# Editing a nanobody against a DUF1476 domain-containing protein

The target, a DUF1476 domain-containing protein from Azospirillum: MTLFDEREQAFENQFSHDQDLMFRVRVRRDRLAGLWAAGLLGKRGAEAESYARDLVEADVGTAGPHDVMERLSRDLHERGVGLTERQMAKELSRISAEARRQVMAE

The starting binder, a nanobody: EVQLVESGGGLVQPGGSLRLSCVGSGRTRLIFYMGWYRQAPGQEPEFLARIGRGGSTKYADSVKGRFTISRDLAKSTVYLQMDYLKPEDTAVYYCNAEDLVFGEEAWGQGTQVTVSS

Backbone model:
Amino acid sequence: MTLFDEREQAFENQFSHDQDLMFRVRVRRDRLAGLWAAGLLGKRGAEAESYARDLVEADVGTAGPHDVMERLSRDLHERGVGLTERQMAKELSRISAEARRQVMAE
Amino acid sequence: EVQLVESGGGLVQPGGSLRLSCVGSGRTRLIFYMGWYRQAPGQEPEFLARIGRGGSTKYADSVKGRFTISRDLAKSTVYLQMDYLKPEDTAVYYCNAEDLVFGEEAWGQGTQVTVSS
């Protein structure tokens, strides 16, 4: 392996590591948001975990994370949980920060 | 819920090469790591390599420089390119998949690799 090849490989390795971290943070955020919402929906234990898993799988299977807020809002509204859009955004911001903190501490 | 099927094992001469494949099916969207282990008769299982969803790799020192892990996310498939094979590489090779968020883990049935003249 030449010196040039070693430099190119190092750059590619860093890029892959950053993408792994971004994915881990996204999945952690979705799981935490799902568990938070599951609690408001009255779900416990295995039901809460199943709800969170379904939310994460739905988000990972789309071309972006834009469906998470809409799905959470719909589910909570259907169950009569009265959160405003501003309240939702505030909670999801807190959850996003916590997800990043947890992943970085691993 | 995740099923893994290995293929590509067989008999090869010392110094030869072999490429293993592992195809995942089922609930594969949450898989974060895919990797390879091997176990020879009477030996403990040995980690070989893993690749993260974003492409980060890790190798055991015993195979670094000879084995290369790669993946095809669209096909839910991981590969192990094995070069400069030695008789000591003779083992059953297992594919593994892991979800770091929910703790779900899957293993394949194994594929035999035999390095002999």

The site is a helical surface where hydrophobic target residues, including Phe23, Val27 and Val56, lie among charged ones such as Asp20, Arg31, Arg53, Asp54 and Glu57. The binder meets it with three loops: CDR1 near target Glu57, CDR2 near Asp20, and CDR3 near Arg31. Numbering runs sequentially along each chain, without an antibody scheme, and both chains happen to have an Arg53.

Each step edits the best design so far, called the template. All structures and all effects on binding are computed, not measured.

## 1. L30D

L30D, in CDR1, is expected to weaken binding. Binder Leu30 rests against target Val56 and Glu57, whereas the aspartate variant cannot be placed reliably on the target. A likely reason is that the edit removes hydrophobic surface and brings a negative charge beside a glutamate. The template keeps Leu30.

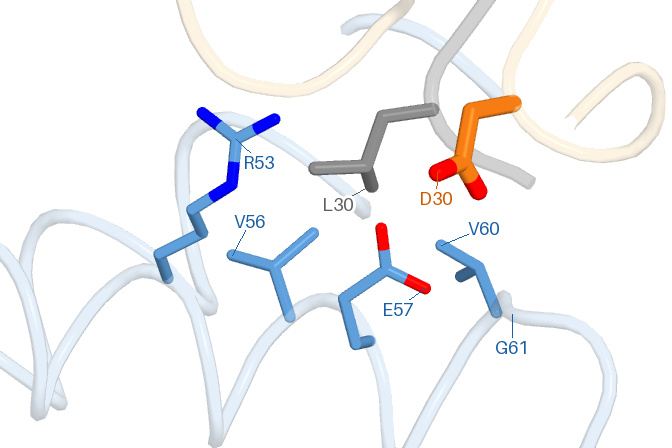
L30D, with the old side chain in gray, the new one in orange, and target residues including Val56, Glu57 and Val60 in blue. In every panel, a dashed line is a polar contact in that particular model; a bond that most other predictions lack is treated as absent in the text.

## 2. V101Y

For the V101Y variant, predicted binding strength stays about the same. In CDR3, Val101 touches target Val27 and Arg31. Tyrosine keeps Arg31, reaches Ala52, Arg53 and Val56, and hydrogen-bonds to Glu49. Binder Leu100 also gains contacts, but Phe102 loses some packing and Glu104 loses its salt bridge to target Arg53. Gains and losses seem to cancel, and the edit is not carried forward.

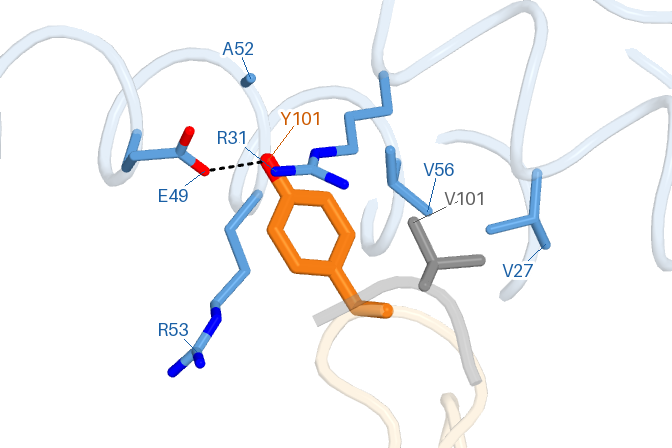
V101Y among target Val27, Arg31, Glu49, Ala52, Arg53 and Val56.

## 3. R29S and F102Y

Should R29S and F102Y be adopted, the target is predicted to be held about as tightly. In CDR1, Arg29 lies against target Gly61, an area that serine only grazes. In CDR3, Phe102 contacts target Arg31, Arg53 and Val56; tyrosine retains Arg53 and adds a hydrogen bond to the Glu49 backbone. This may be another even trade, though neither edit is tested alone. The template is unchanged.

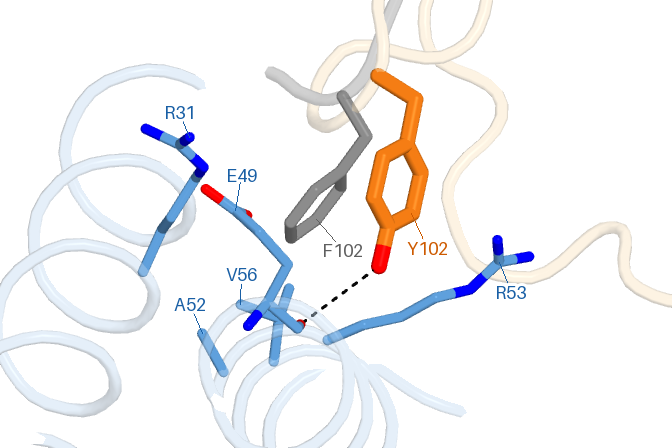
F102Y with target Arg31, Glu49, Arg53 and Val56.

## 4. R29G and R53S

Set against the template, the variant with R29G and R53S is predicted to bind more weakly. Binder Arg29 meets target Gly61, while binder Arg53, in CDR2, leans on target Phe23 and bonds through its backbone to Asp20. The variant has no dependable bound structure, and the loss cannot be divided between the edits. Both arginines stay.

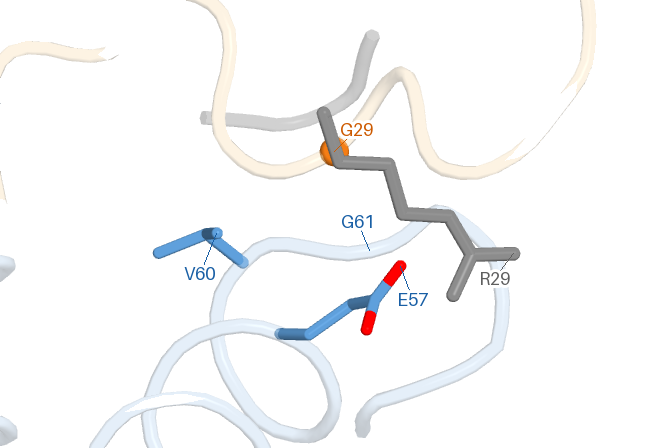
R29G beside target Glu57, Val60 and Gly61.

## 5. G52L

G52L, in CDR2, is expected to improve binding. Gly52 only brushes target Asp20, and leucine makes no consistent contact, so direct packing does not explain the gain. Elsewhere, binder Arg27 gains a hydrogen bond to target Ser50 and eases its charge away from target Arg53. Binder Leu100 meets target Val27, and the Val101 backbone bonds to target Arg31, although some CDR1 packing is lost. Replacing a flexible glycine may alter how the loops sit. G52L enters the template.

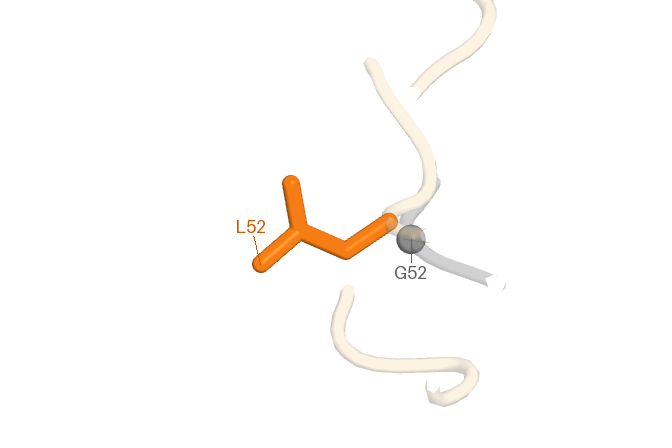
G52L, with the old binder laid onto the new pose and no target residue near enough to draw.

## 6. G54Y

For the G54Y variant, predicted binding strength falls. Gly54, in CDR2, has no steady partner in this template. Tyrosine lies against target Gln19, Asp20 and Phe23, with backbone hydrogen bonds to Ser16 and Asp20. However, binder Arg27 loses its bond to target Ser50 and again approaches the positive charge of target Arg53, while binder Phe102 leaves target Ala52. These distant costs may outweigh the local gain. The template stays as it is.

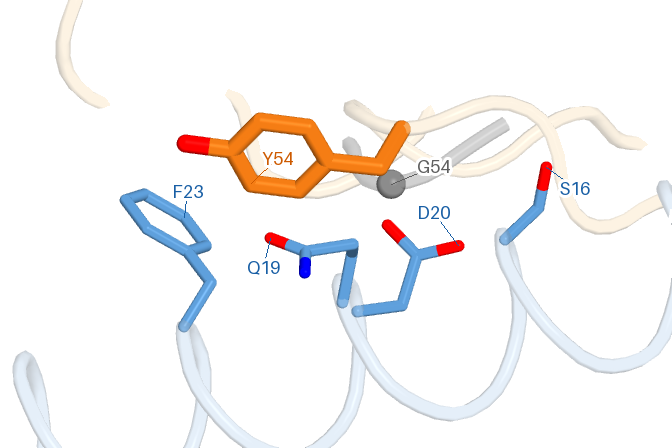
G54Y with target Ser16, Gln19, Asp20 and Phe23, the old binder laid onto the new pose.

## 7. R53M

Should R53M be adopted, the modelled hold on the target weakens. Binder Arg53 now only skims target Phe23 and Val60, and methionine finds no lasting contact. So small a change at the interface does not explain the result. The arginine is retained.

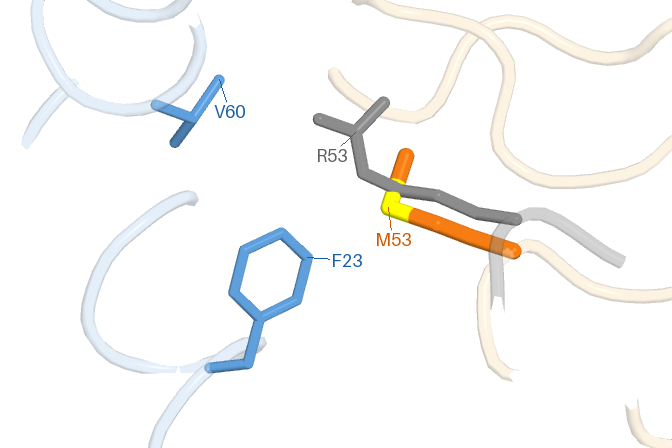
R53M near target Phe23 and Val60.

## 8. L100Q

Compared with the template, the L100Q variant is predicted to bind far more weakly. Leu100, in CDR3, sits against target Val27, and with glutamine no convincing complex emerges. A polar amide is probably a poor cover for this hydrophobic spot, since burying it costs hydrogen bonds to water. The edit is dropped.

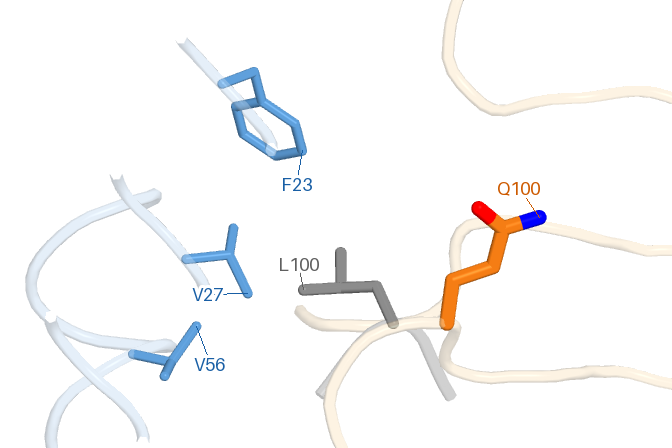
L100Q laid onto the earlier design's pose, with target Phe23, Val27 and Val56.

## 9. V101L and F102R

V101L and F102R together are expected to weaken binding. Leucine keeps the contacts of binder Val101 with target Arg53 and Val56 but loses Arg31. Binder Phe102 nestles among target Arg31, Leu35, Glu49, Ala52 and Arg53; arginine gives up that packing and puts a positive charge near target Arg53. The binder also shifts, and its Arg27 loses the salt bridge to target Asp54. Repulsion is a plausible cause, though the edits are not separated. Neither is kept.

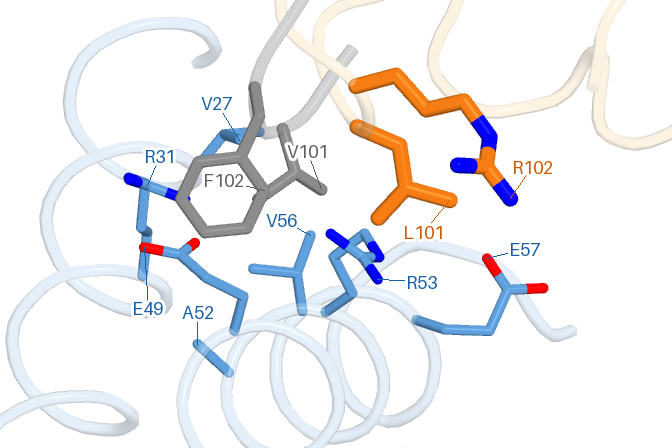
V101L and F102R with target Arg31, Glu49, Ala52, Arg53 and Val56.

## 10. R27Y and L30Y

For the variant with R27Y and L30Y, computed binding strength drops sharply. Binder Arg27 forms salt bridges with target Asp54 and Glu57, while Leu30 fits against target Arg53, Val56 and Glu57. With two tyrosines in CDR1, the binder's placement becomes uncertain. Lost charge pairing, added bulk or both could be responsible. The template keeps its CDR1.

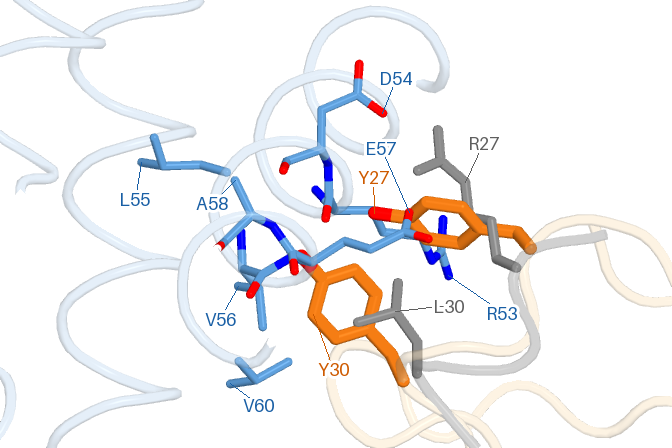
R27Y and L30Y laid onto the earlier design's pose, with target Arg53, Asp54, Val56 and Glu57.

## 11. G54Y and L100Y

Should G54Y and L100Y be adopted, the target is predicted to be held more tightly. Binder Tyr54 makes the same contacts as in step 6. Where Leu100 touches only target Val27, Tyr100 spans Arg24, Val27, Arg28 and Glu106, and hydrogen-bonds to the last two. Its ring can preserve hydrophobic cover while its hydroxyl can engage polar neighbours.

Because G54Y alone fares worse on this same template, the improvement points to L100Y, at least in the presence of Tyr54. Both edits enter the template.

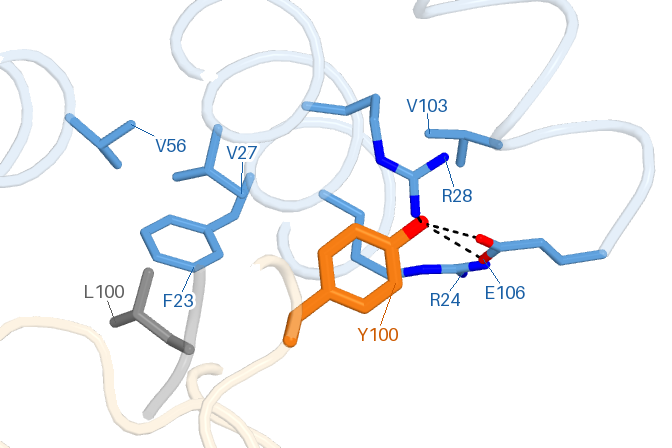
L100Y among target Arg24, Val27, Arg28 and Glu106.

## 12. F102K

Relative to the new template, the F102K variant is predicted to bind far more weakly. Binder Phe102 lies against target Arg31, Ala52, Arg53 and Val56, and the lysine variant yields no trustworthy pose. An uncharged ring can rest along arginine side chains, whereas lysine is probably repelled by them. This agrees with the arginine at the same position in step 9. Phe102 stays.

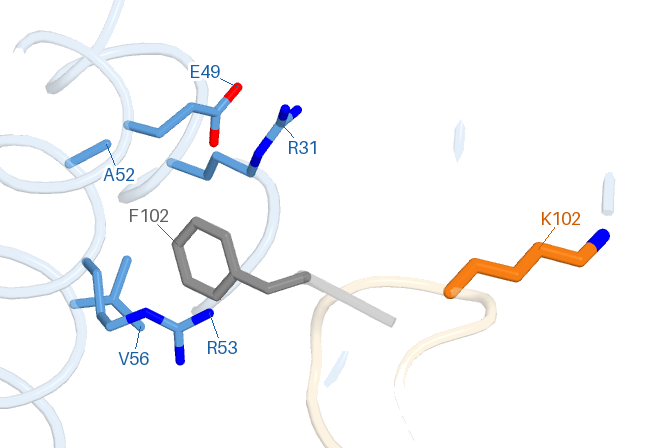
F102K laid onto the earlier design's pose, with target Arg31, Ala52, Arg53 and Val56.

## 13. L30W

L30W is expected to weaken binding greatly. Binder Leu30 now tucks against target Val56, Glu57 and Val60, and the tryptophan variant cannot be positioned with confidence. Tryptophan is also hydrophobic, so its size or shape is the likelier problem. The edit is set aside.

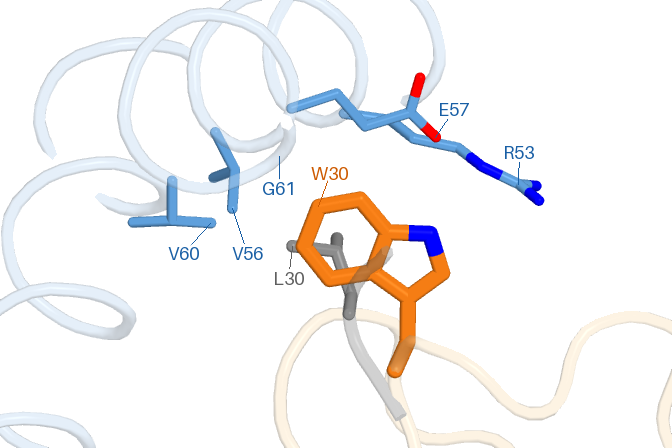
L30W beside target Val56, Glu57 and Val60.

## 14. L52S

For the L52S variant, predicted binding strength grows greatly. In the current template, binder Leu52 presses against target Asp20. Serine replaces that contact with a hydrogen bond, while binder Arg29 loses its contact with target Val60. A small hydroxyl plausibly suits a carboxylate much better than a hydrocarbon does. Leucine's earlier advantage over glycine shows that an improved position can still have room to improve. Ser52 joins the template.

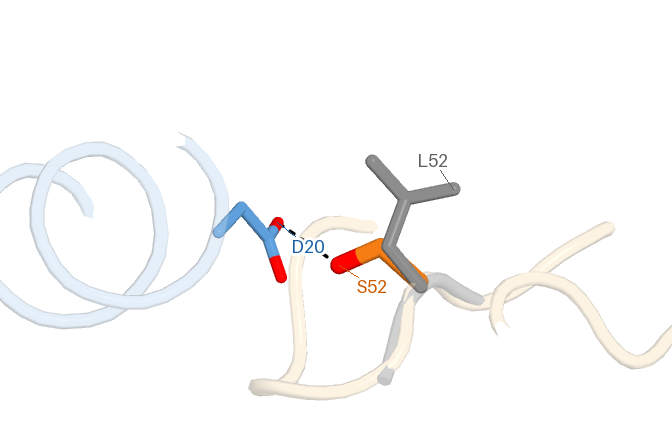
L52S next to target Asp20.

## 15. L30F

Should L30F be adopted, the target is expected to be held far more weakly. Phenylalanine keeps leucine's contacts with target Val56 and Glu57 but loses Val60. Its neighbours suffer too: binder Arg27 loses the salt bridge to target Asp54, and binder Arg29 its hydrogen bond to the target Glu57 backbone. The rigid ring seems to unseat CDR1, consistent with the other aromatics tried here. Leu30 remains.

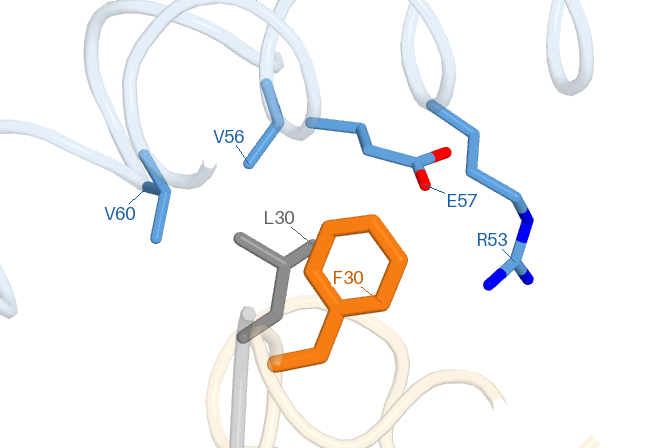
L30F with target Arg53, Val56, Glu57 and Val60.

## 16. R27L

Against the template, the R27L variant is predicted to bind far more weakly. Binder Arg27 lies along target Arg53 and pairs with Asp54 and Glu57, while leucine holds no stable contact. The salt bridge from binder Asp99 to target Arg53 also disappears. This single edit suggests that pairing with the acidic patch is worth much more than the cost of a nearby like charge. Arg27 is kept.

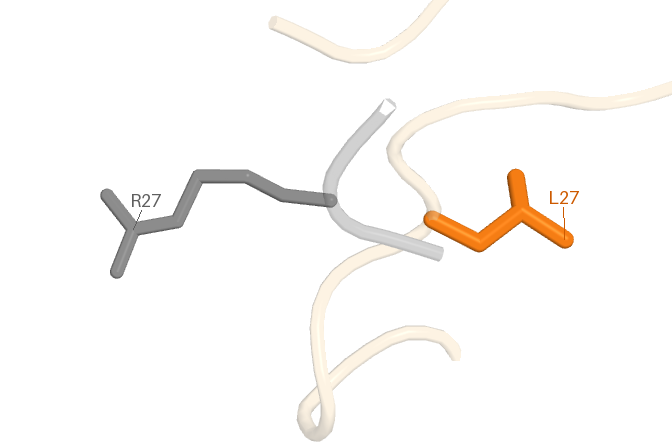
R27L, with the old binder laid onto the new pose and no target residue close enough to show.

## 17. Y54F and Y100I

Y54F and Y100I together are expected to weaken binding. Binder Phe54 reproduces the contacts of Tyr54, whose hydrogen bonds come from the backbone. Binder Ile100 touches target Phe23 and Val27 but lacks tyrosine's reach to Arg24 and its hydrogen bonds to Arg28 and Glu106. The contacts make position 100 the likelier source of the loss, though no variant isolates it. Both tyrosines stay.

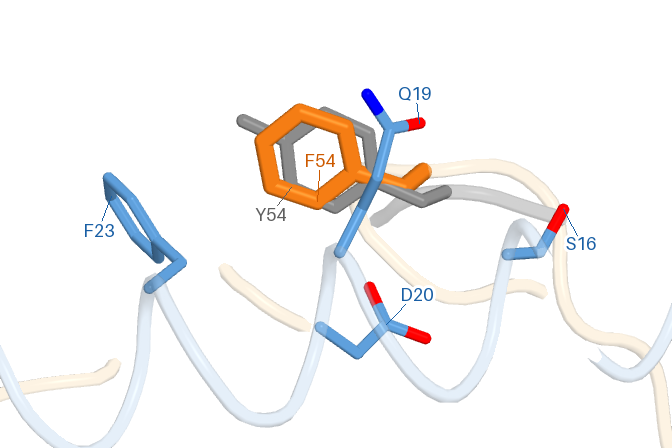
Y54F with target Ser16, Gln19, Asp20 and Phe23.

## 18. F102L

For the F102L variant, modelled binding strength shrinks. Binder Phe102 covers target Arg31, Arg53 and Val56, whereas leucine scarcely reaches the two arginines. Neighbouring Val101 also loses target Val27 and Arg28. Hydrophobicity alone appears insufficient here, and the broad, flat ring probably matters. The template keeps Phe102.

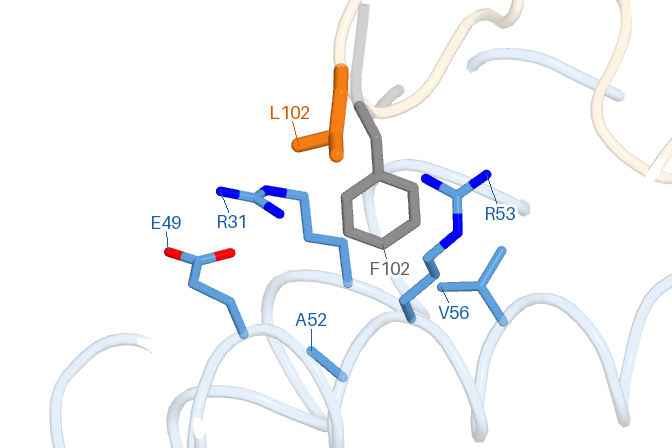
F102L among target Arg31, Arg53 and Val56.

## 19. R53L

Should R53L be adopted, the predicted hold on the target loosens. Arginine and leucine at this CDR2 position both touch target Phe23, so the local contact does not explain the difference. The effect may be indirect: binder Tyr54 trades packing against target Phe23 for Ser16, and binder Arg29 loses its bond to the target Glu57 backbone. The edit is not taken up.

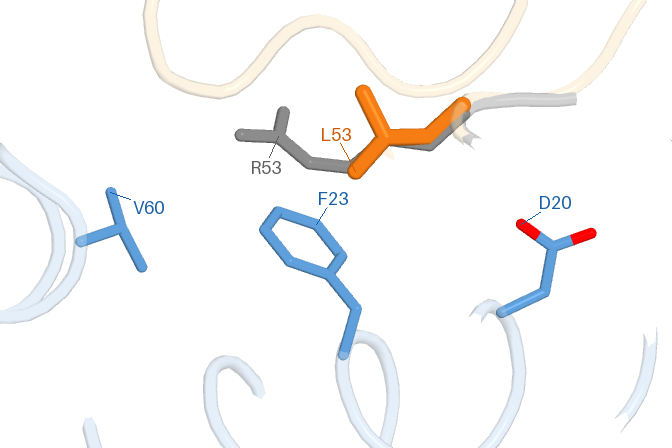
R53L near target Asp20, Phe23 and Val60.

## The final design and what the target wants

The best design overall is the template from step 14: EVQLVESGGGLVQPGGSLRLSCVGSGRTRLIFYMGWYRQAPGQEPEFLARISRYGSTKYADSVKGRFTISRDLAKSTVYLQMDYLKPEDTAVYYCNAEDYVFGEEAWGQGTQVTVSS

It differs from the start by G52S, G54Y and L100Y. It is predicted to bind far better than the starting nanobody, and its interface is modelled with confidence.

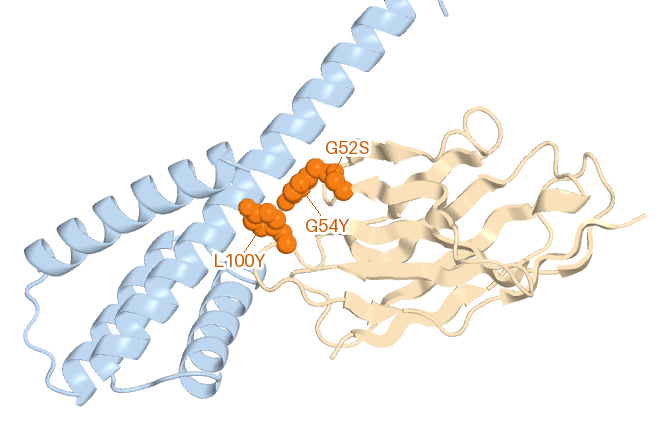
The whole final complex, with the target in pale blue, the binder in pale orange, and side chains that differ from the start as orange spheres.

In CDR1, the predictions favor arginine at position 27, paired with target Asp54 and Glu57, and leucine at 30, fitted against target Val56 and Val60. Binder Phe32 covers target Asp20, Phe23 and Arg24, but no edit tests it.

In CDR2, they favor a small hydrogen-bond donor, serine, at 52 facing target Asp20. Arginine at 53 fares better than methionine or leucine, for reasons the contacts leave unclear. The ring at 54 lies against target Gln19 and Phe23, though it shows no benefit on its own.

In CDR3, they favor tyrosine at 100, covering target Val27 and bonding to Arg28 and Glu106, and an uncharged aromatic ring at 102 beside target Arg31 and Arg53. Binder position 101 appears more tolerant, as does 29 in CDR1.

The predictions argue against acidic or aromatic residues at binder position 30, removing the charge at 27, glutamine at 100, and a positive or smaller aliphatic side chain at 102. Throughout, they tend to favor side chains that suit their own patch of the target while leaving the other loops well seated.